Minibinder design against a DUF1934 domain

A loop tyrosine, flanked by a proline and a glycine, marks the binding site on this DUF1934 domain-containing protein from Lachnospiraceae. The binder is a 66-residue helical miniprotein. Every structure here, and every gain, loss or tie, is a computational estimate rather than a measurement.

Target: MTKDVLINISGLQIDVNEMENNDEPIETISTGNYFFKNGKHYLLFEEVSEGVPGVTKTQIKIKGEDSLEVLKRGVSNAHMIFDTKRKNRSYYETPYGQLNLGIFTRNIKIDEKEDNINIKVEYALDVNYEPLAECTIRINVKPKGSKEFSIYEQMKF

Starting binder: SSSEKRELRREQLIALIRFLEQIIDPLAKRLERKMEQGDKEKAERIWKIIEQIAEILENAEEELAQ

The predicted pose of the binder on its target:
Amino acid sequence: MTKDVLINISGLQIDVNEMENNDEPIETISTGNYFFKNGKHYLLFEEVSEGVPGVTKTQIKIKGEDSLEVLKRGVSNAHMIFDTKRKNRSYYETPYGQLNLGIFTRNIKIDEKEDNINIKVEYALDVNYEPLAECTIRINVKPKGSKEFSIYEQMKF
Amino acid sequence: SSSEKRELRREQLIALIRFLEQIIDPLAKRLERKMEQGDKEKAERIWKIIEQIAEILENAEEELAQ
Repeated sequence: MTKDVLINISGLQIDVNEMENNDEPIETISTGNYFFKNGKHYLLFEEVSEGVPGVTKTQIKIKGEDSLEVLKRGVSNAHMIFDTKRKNRSYYETPYGQLNLGIFTRNIKIDEKEDNINIKVEYALDVNYEPLAECTIRINVKPKGSKEFSIYEQMKF
Repeated sequence: SSSEKRELRREQLIALIRFLEQIIDPLAKRLERKMEQGDKEKAERIWKIIEQIAEILENAEEELAQ
């Protein structure tokens, strides 16, 4: 069953320079769809970025605390695989060449609460095999427009 | 539509430029640290990565300016 949700995400953009200033991470809020199929959680939403016209359609697929996969299509195209048991390579294709992104996933945690789900991914990122950053993705998902906020009962597996 | 394809291409170039700008700074800081440490091998490898990114960035900016 597909559910309308609010999705709050931080850490999908690389920003290693701003952690010194006590600044809060940049969070985005999107409306989208959630469903559970074949043992996996799916989040489907559209993204817009400041200063970039157009949209990107994003799917996040989550298999427990084992793996999380981000697929982006549109003005941004990316396929990032976060797997706790292996380092993953993604190729960022451009008309003028490609970049090799390495993802070393340190941790995926899922915290299911009564009225929302929280997901945290901690990972190290390299570019062409050179360490770039230590990164954290945070995702919060809650039902849209319901007086009853017991998302846990609706998302229980 | 060729007009829709040209607009999508332009949007993708803008997104690419923004992404590349986000990763150049950390690499440049890392290069500076390796040069200060006297690690010539690592510094050379980082510099080559920055050079590759800069070439992609320059080509993307040139196309966008047309």

Each candidate is made from the incumbent, the best design so far, and compared with it. Mutations are always in the binder, while residues with three-letter names are the target's unless assigned to the binder.

With Q12E+I49V+Q52E, predicted binding is stronger. Position 12 in helix 1 stays against Val75, and positions 49 and 52 in helix 2 stay with Asn128. The new glutamates cannot donate hydrogen bonds as glutamine does, and those to the Gly74 and Gln98 backbones disappear. Binder Leu8 now meets Pro95, and binder Leu13 and Leu16 reach Tyr96, nonpolar contacts that may outweigh the losses. All three mutations enter the incumbent.

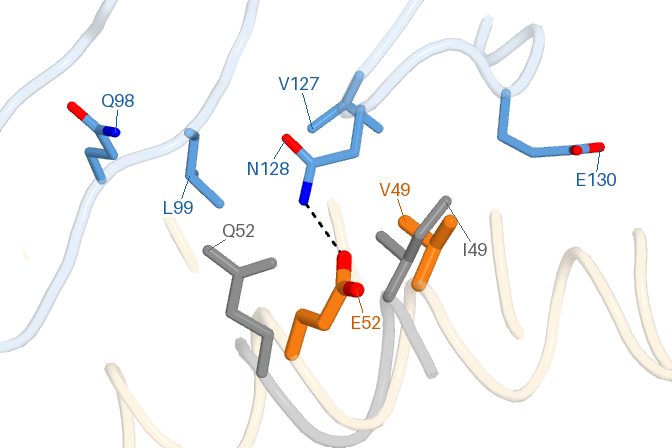
I49V and Q52E near Gln98, Asn128 and Glu130, with old side chains gray, new ones orange and target residues blue. The close-ups each come from a single predicted structure, whose polar contacts are dashed; the text goes by what most predictions agree on, which may be fewer bonds.

E7G+P26E+R45Q leaves predicted affinity about the same. Gly7, in the binder's opening loop, only grazes Tyr96, and the glutamate at 26 in helix 1 adds Leu132 to its Val16 contact. Position 45 in helix 2 gives up its salt bridge to Glu130, but binder Lys42 forms one, perhaps compensating. The incumbent stays.

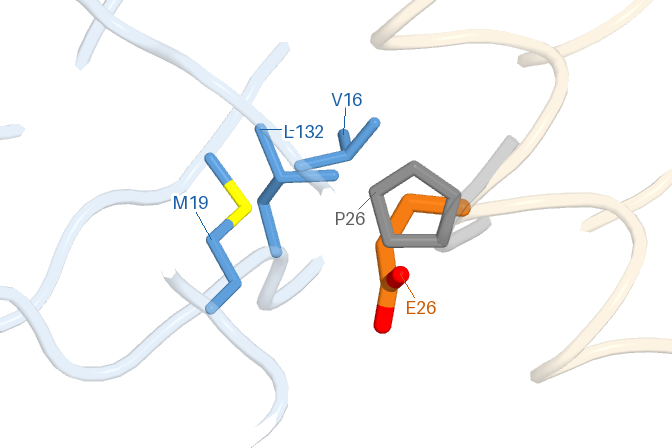
P26E beside Val16, Met19 and Leu132.

For E11A+I23M+N59L, predicted affinity falls. In helix 1, alanine at 11 still touches Pro53 and Val75, and methionine at 23 extends beyond Leu132 to Leu99 and Val127. Leucine at 59 in helix 2 remains on Tyr96. Binder Leu8 leaves Pro95 and binder Arg18 leaves Gly51, but the contacts single out no cause. The set is dropped.

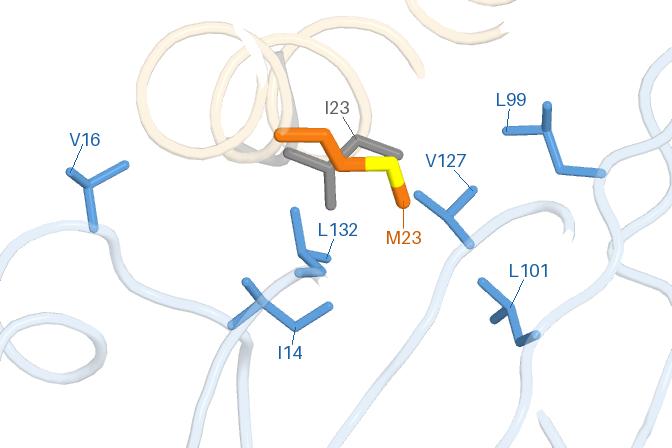
I23M among Leu99, Val127 and Leu132.

E11A+A15Y is computed to be unfavorable. The tyrosine lies against Val75 and Ser76, which the helix 1 alanine at 15 only brushed, while position 11 keeps its partners. Binder Leu8, Leu13 and Leu16 lose their contacts with Pro95 or Tyr96, which may cost more than the new ring supplies. Neither mutation is kept.

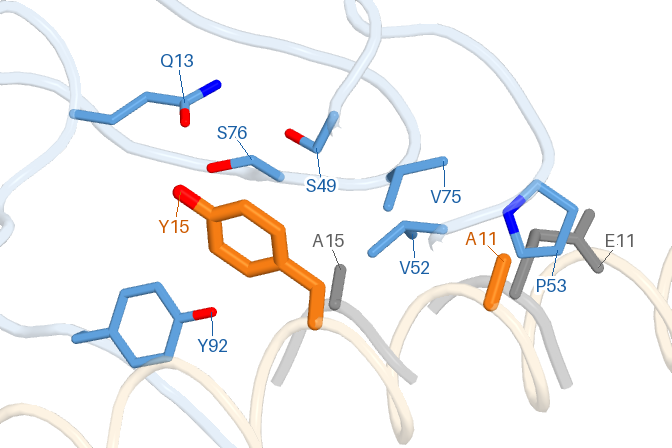
A15Y and E11A near Pro53, Val75 and Ser76.

A15Q+L27N+V49M makes predicted binding far weaker, and the complex cannot be modelled reliably. In the incumbent, binder Leu27 in helix 1 rests on Leu132, and binder Val49 on Asn128 and Glu130. A polar amide could spoil the former contact and a longer chain crowd the latter, though the added bulk at 15 may also matter. The set is discarded.

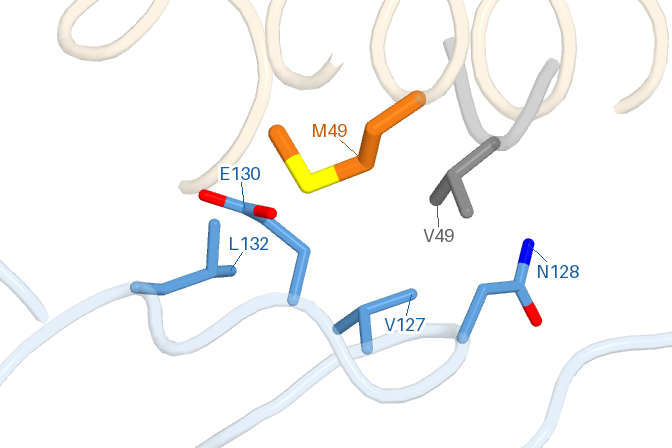
V49M beside Val127, Asn128 and Glu130.

K5V+R18N+I56Y is strongly disfavored by the calculation and set aside, with no dependable placement on the target. The lysine at 5, in the opening loop, was marginal to the interface. Binder Arg18 in helix 1 bonded to the Glu50 backbone, which asparagine may be too short to reach. Binder Ile56 in helix 2 nestled against Tyr96, Gly97 and Leu99, where a ring may not fit.

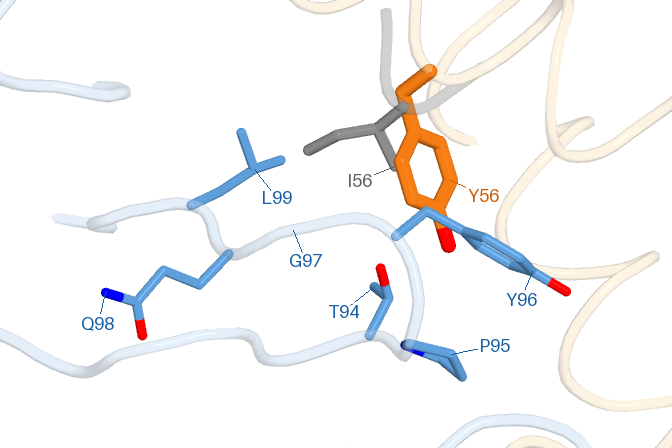
I56Y laid onto the incumbent's pose, near Tyr96, Gly97 and Leu99.

E7W+L16M+I56L is computed to be roughly neutral. The tryptophan finds no steady partner. Methionine at 16 in helix 1 keeps Tyr92, Thr94 and Tyr96, and leucine at 56 keeps Tyr96, Gly97 and Leu99. Both sites seem to accept another aliphatic chain of similar size. The incumbent stands.

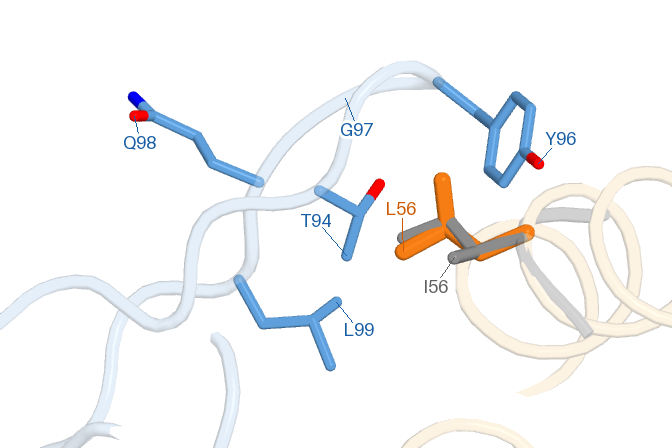
I56L against Tyr96, Gly97 and Leu99.

With L27Q+R45H, predicted affinity falls sharply and the binding geometry becomes uncertain. The pair replaces the leucine on Leu132 and the arginine paired with Glu130. Since that salt bridge was lost without apparent harm in the R45Q candidate, the polar residue at 27 is the likelier cause. Both are dropped.

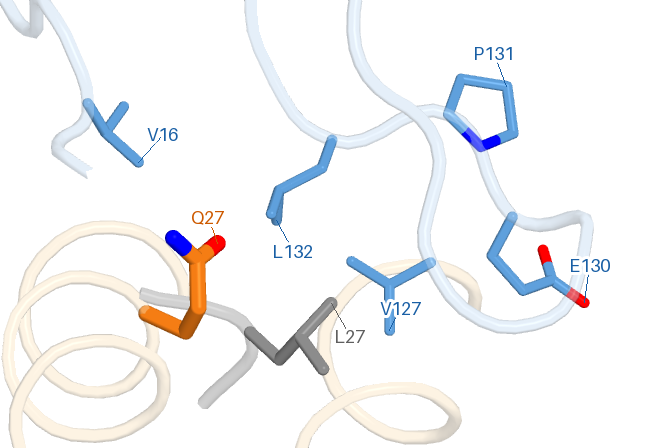
L27Q near Val127, Pro131 and Leu132.

Predicted binding for I14N+R30Y+V49L is much weaker, with no trustworthy model of the complex. In helix 1, binder Ile14 covered Val52 and Pro53, a nonpolar surface ill suited to asparagine, and binder Arg30 bonded to the Pro131 backbone. Leucine also changes the shape presented to Asn128 and Glu130. Any of these could be responsible, and none is retained.

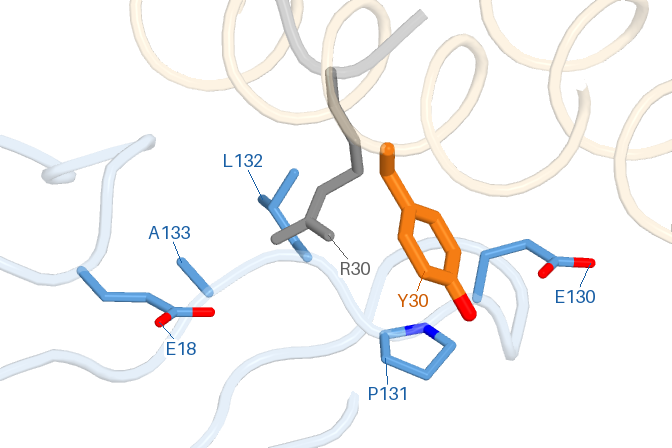
R30Y beside Glu130, Pro131 and Leu132.

L13R+L20I+V49N is computed to be highly unfavorable, and its position on the target is unresolved. In helix 1, a charge replaces the leucine at 13 that touched Tyr96, while position 20 had only skimmed Leu99. Methionine, leucine and asparagine at 49 have each now accompanied a large loss, suggesting a preference for beta-branched valine or isoleucine, though none was tested alone. The incumbent remains.

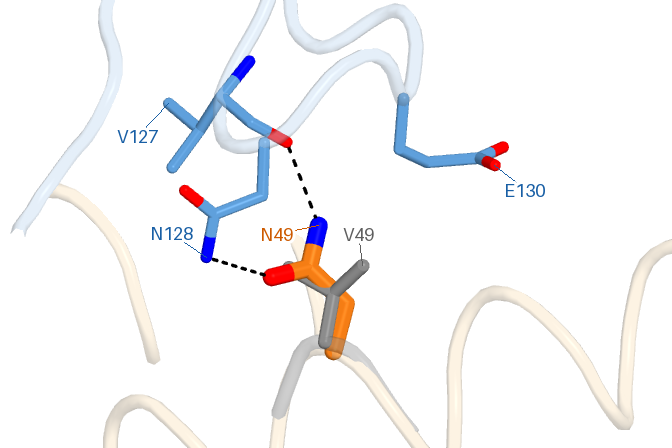
V49N near Val127, Asn128 and Glu130.

A15Y+E63D produces no clear change in predicted affinity. The tyrosine touches Ser49, Val52 and Val75 and hydrogen-bonds to Ser76, while aspartate at 63 in helix 2 adds a hydrogen bond to Tyr96. These extra contacts bring no evident benefit, but there is apparently room for a ring at 15. The pair is not adopted.

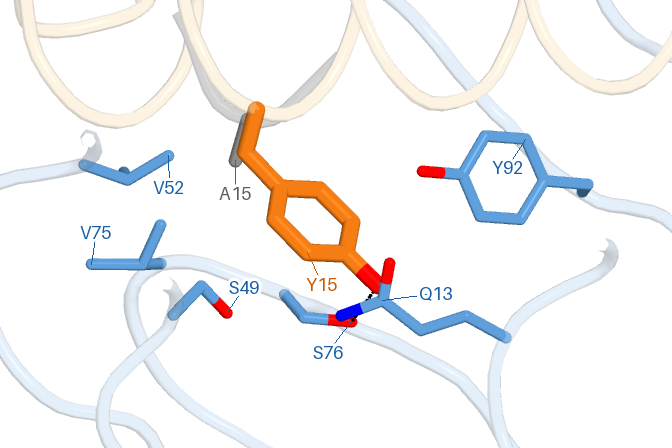
A15Y among Ser49, Val52, Val75 and Ser76.

For E11A+R30K+N59A, predicted binding is essentially unchanged. Both alanines keep their positions' partners. Lysine at 30 preserves the bond to the Pro131 backbone and pairs with Glu130 as binder Arg45 lets go, so either basic residue seems to serve. E11A evidently need not be costly in every combination. Nothing is carried forward.

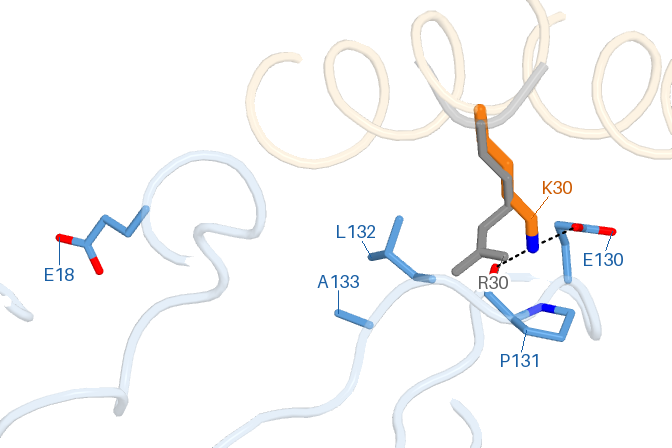
R30K near Glu130 and Pro131.

I23H+P26L+L27Q is heavily disfavored by the calculation, which finds no convincing bound arrangement. Positions 23 and 27 both lay on Leu132, and 26 on Val16. Leucine keeps 26 nonpolar, but histidine and glutamine bring polar groups to a greasy patch, plausibly the problem. The set is discarded.

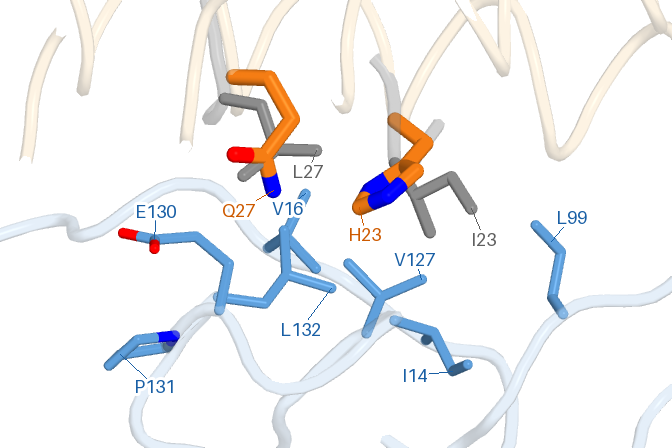
I23H and L27Q laid onto the incumbent's pose, near Val127 and Leu132.

I23V+I46T has little effect on predicted affinity. Valine holds Leu132 and also meets Val127, so a smaller hydrophobe seems acceptable at 23. Threonine at 46 in helix 2 swaps a packing contact with Glu130 for a hydrogen bond, while binder Arg30 and Arg45 lose their polar links to Pro131 and Glu130. The incumbent is retained.

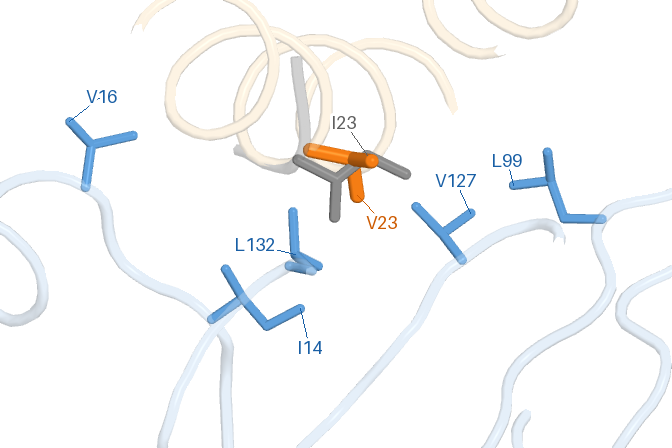
I23V beside Val127 and Leu132.

With I23M+K29R+E63D, predicted affinity rises. Methionine spans Leu99 and Leu132, arginine at 29 in helix 1 trades a hydrogen bond to Asn17 for a salt bridge with Glu20, and aspartate bonds to Tyr96. I23M and E63D appeared earlier in sets that brought no gain, which makes the new charge pair a plausible contributor, though it is not isolated. This candidate becomes the incumbent.

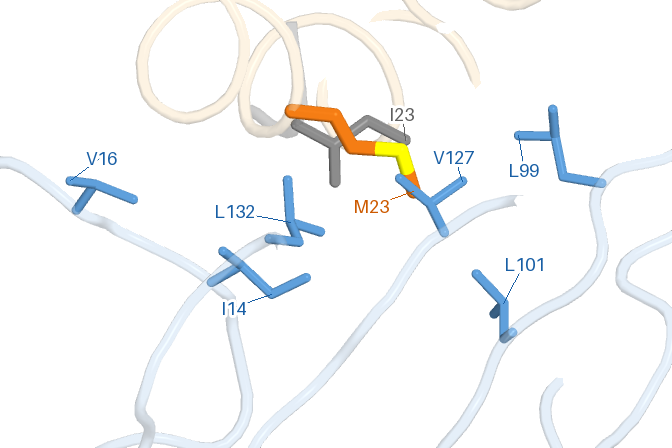
I23M near Leu99, Val127 and Leu132.

P26I+N59L is favored by the calculation. Isoleucine keeps the proline's contacts with Val16 and Leu132 and adds Met19, while leucine offers Tyr96 a nonpolar neighbor in place of an amide. Binder Met23 shifts from Leu99 to Val127. Removing proline may steady helix 1, but the P26E candidate showed no gain, so hydrophobic coverage is the more appealing inference. Both mutations are kept, with the credit undivided.

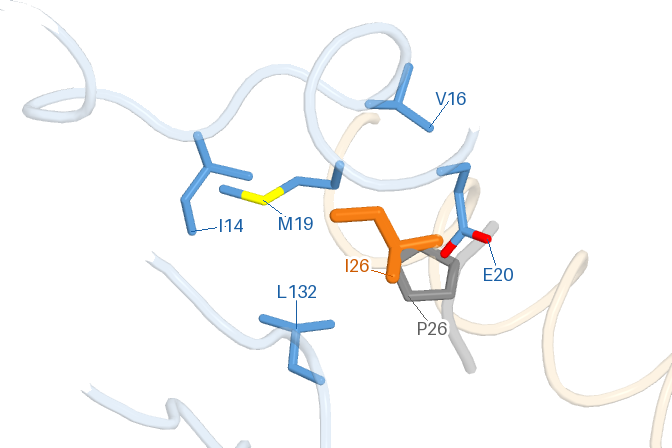
P26I among Val16, Met19 and Leu132.

The best design overall carries Q12E+I23M+P26I+K29R+I49V+Q52E+N59L+E63D. Its interface is modelled with confidence, and its predicted binding is far stronger than that of the starting binder.

Final binder: SSSEKRELRREELIALIRFLEQMIDILARRLERKMEQGDKEKAERIWKVIEEIAEILELAEEDLAQ

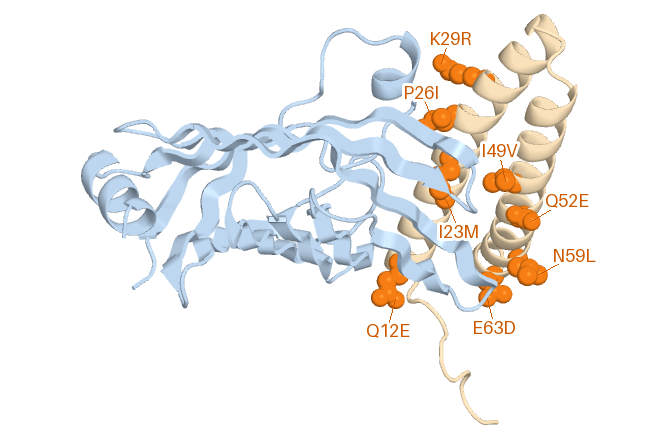
The final complex, with the target pale blue, the binder pale orange and side chains that differ from the start as orange spheres.

The predictions favor a binder that covers two largely nonpolar areas. Around Tyr96 they favor aliphatic side chains at binder positions 13, 16, 56 and 59, with aspartate at 63 accepting a hydrogen bond. Across Val16, Met19, Val127 and Leu132 they favor methionine at 23, isoleucine at 26 and leucine at 27. Valine at 49 sits against Asn128 and Glu130, and isoleucine at 14 covers Val52 and Pro53. At the edges, basic residues at 29, 30 and 33 face Glu20 and Glu130, and arginine at 18 reaches the Glu50 backbone.

The changes to avoid, judging from combined mutations, are polar residues at binder positions 13, 14, 23 and especially 27, an aromatic ring at 56, and methionine, leucine or asparagine at 49. Added contacts alone do not guarantee stronger predicted binding.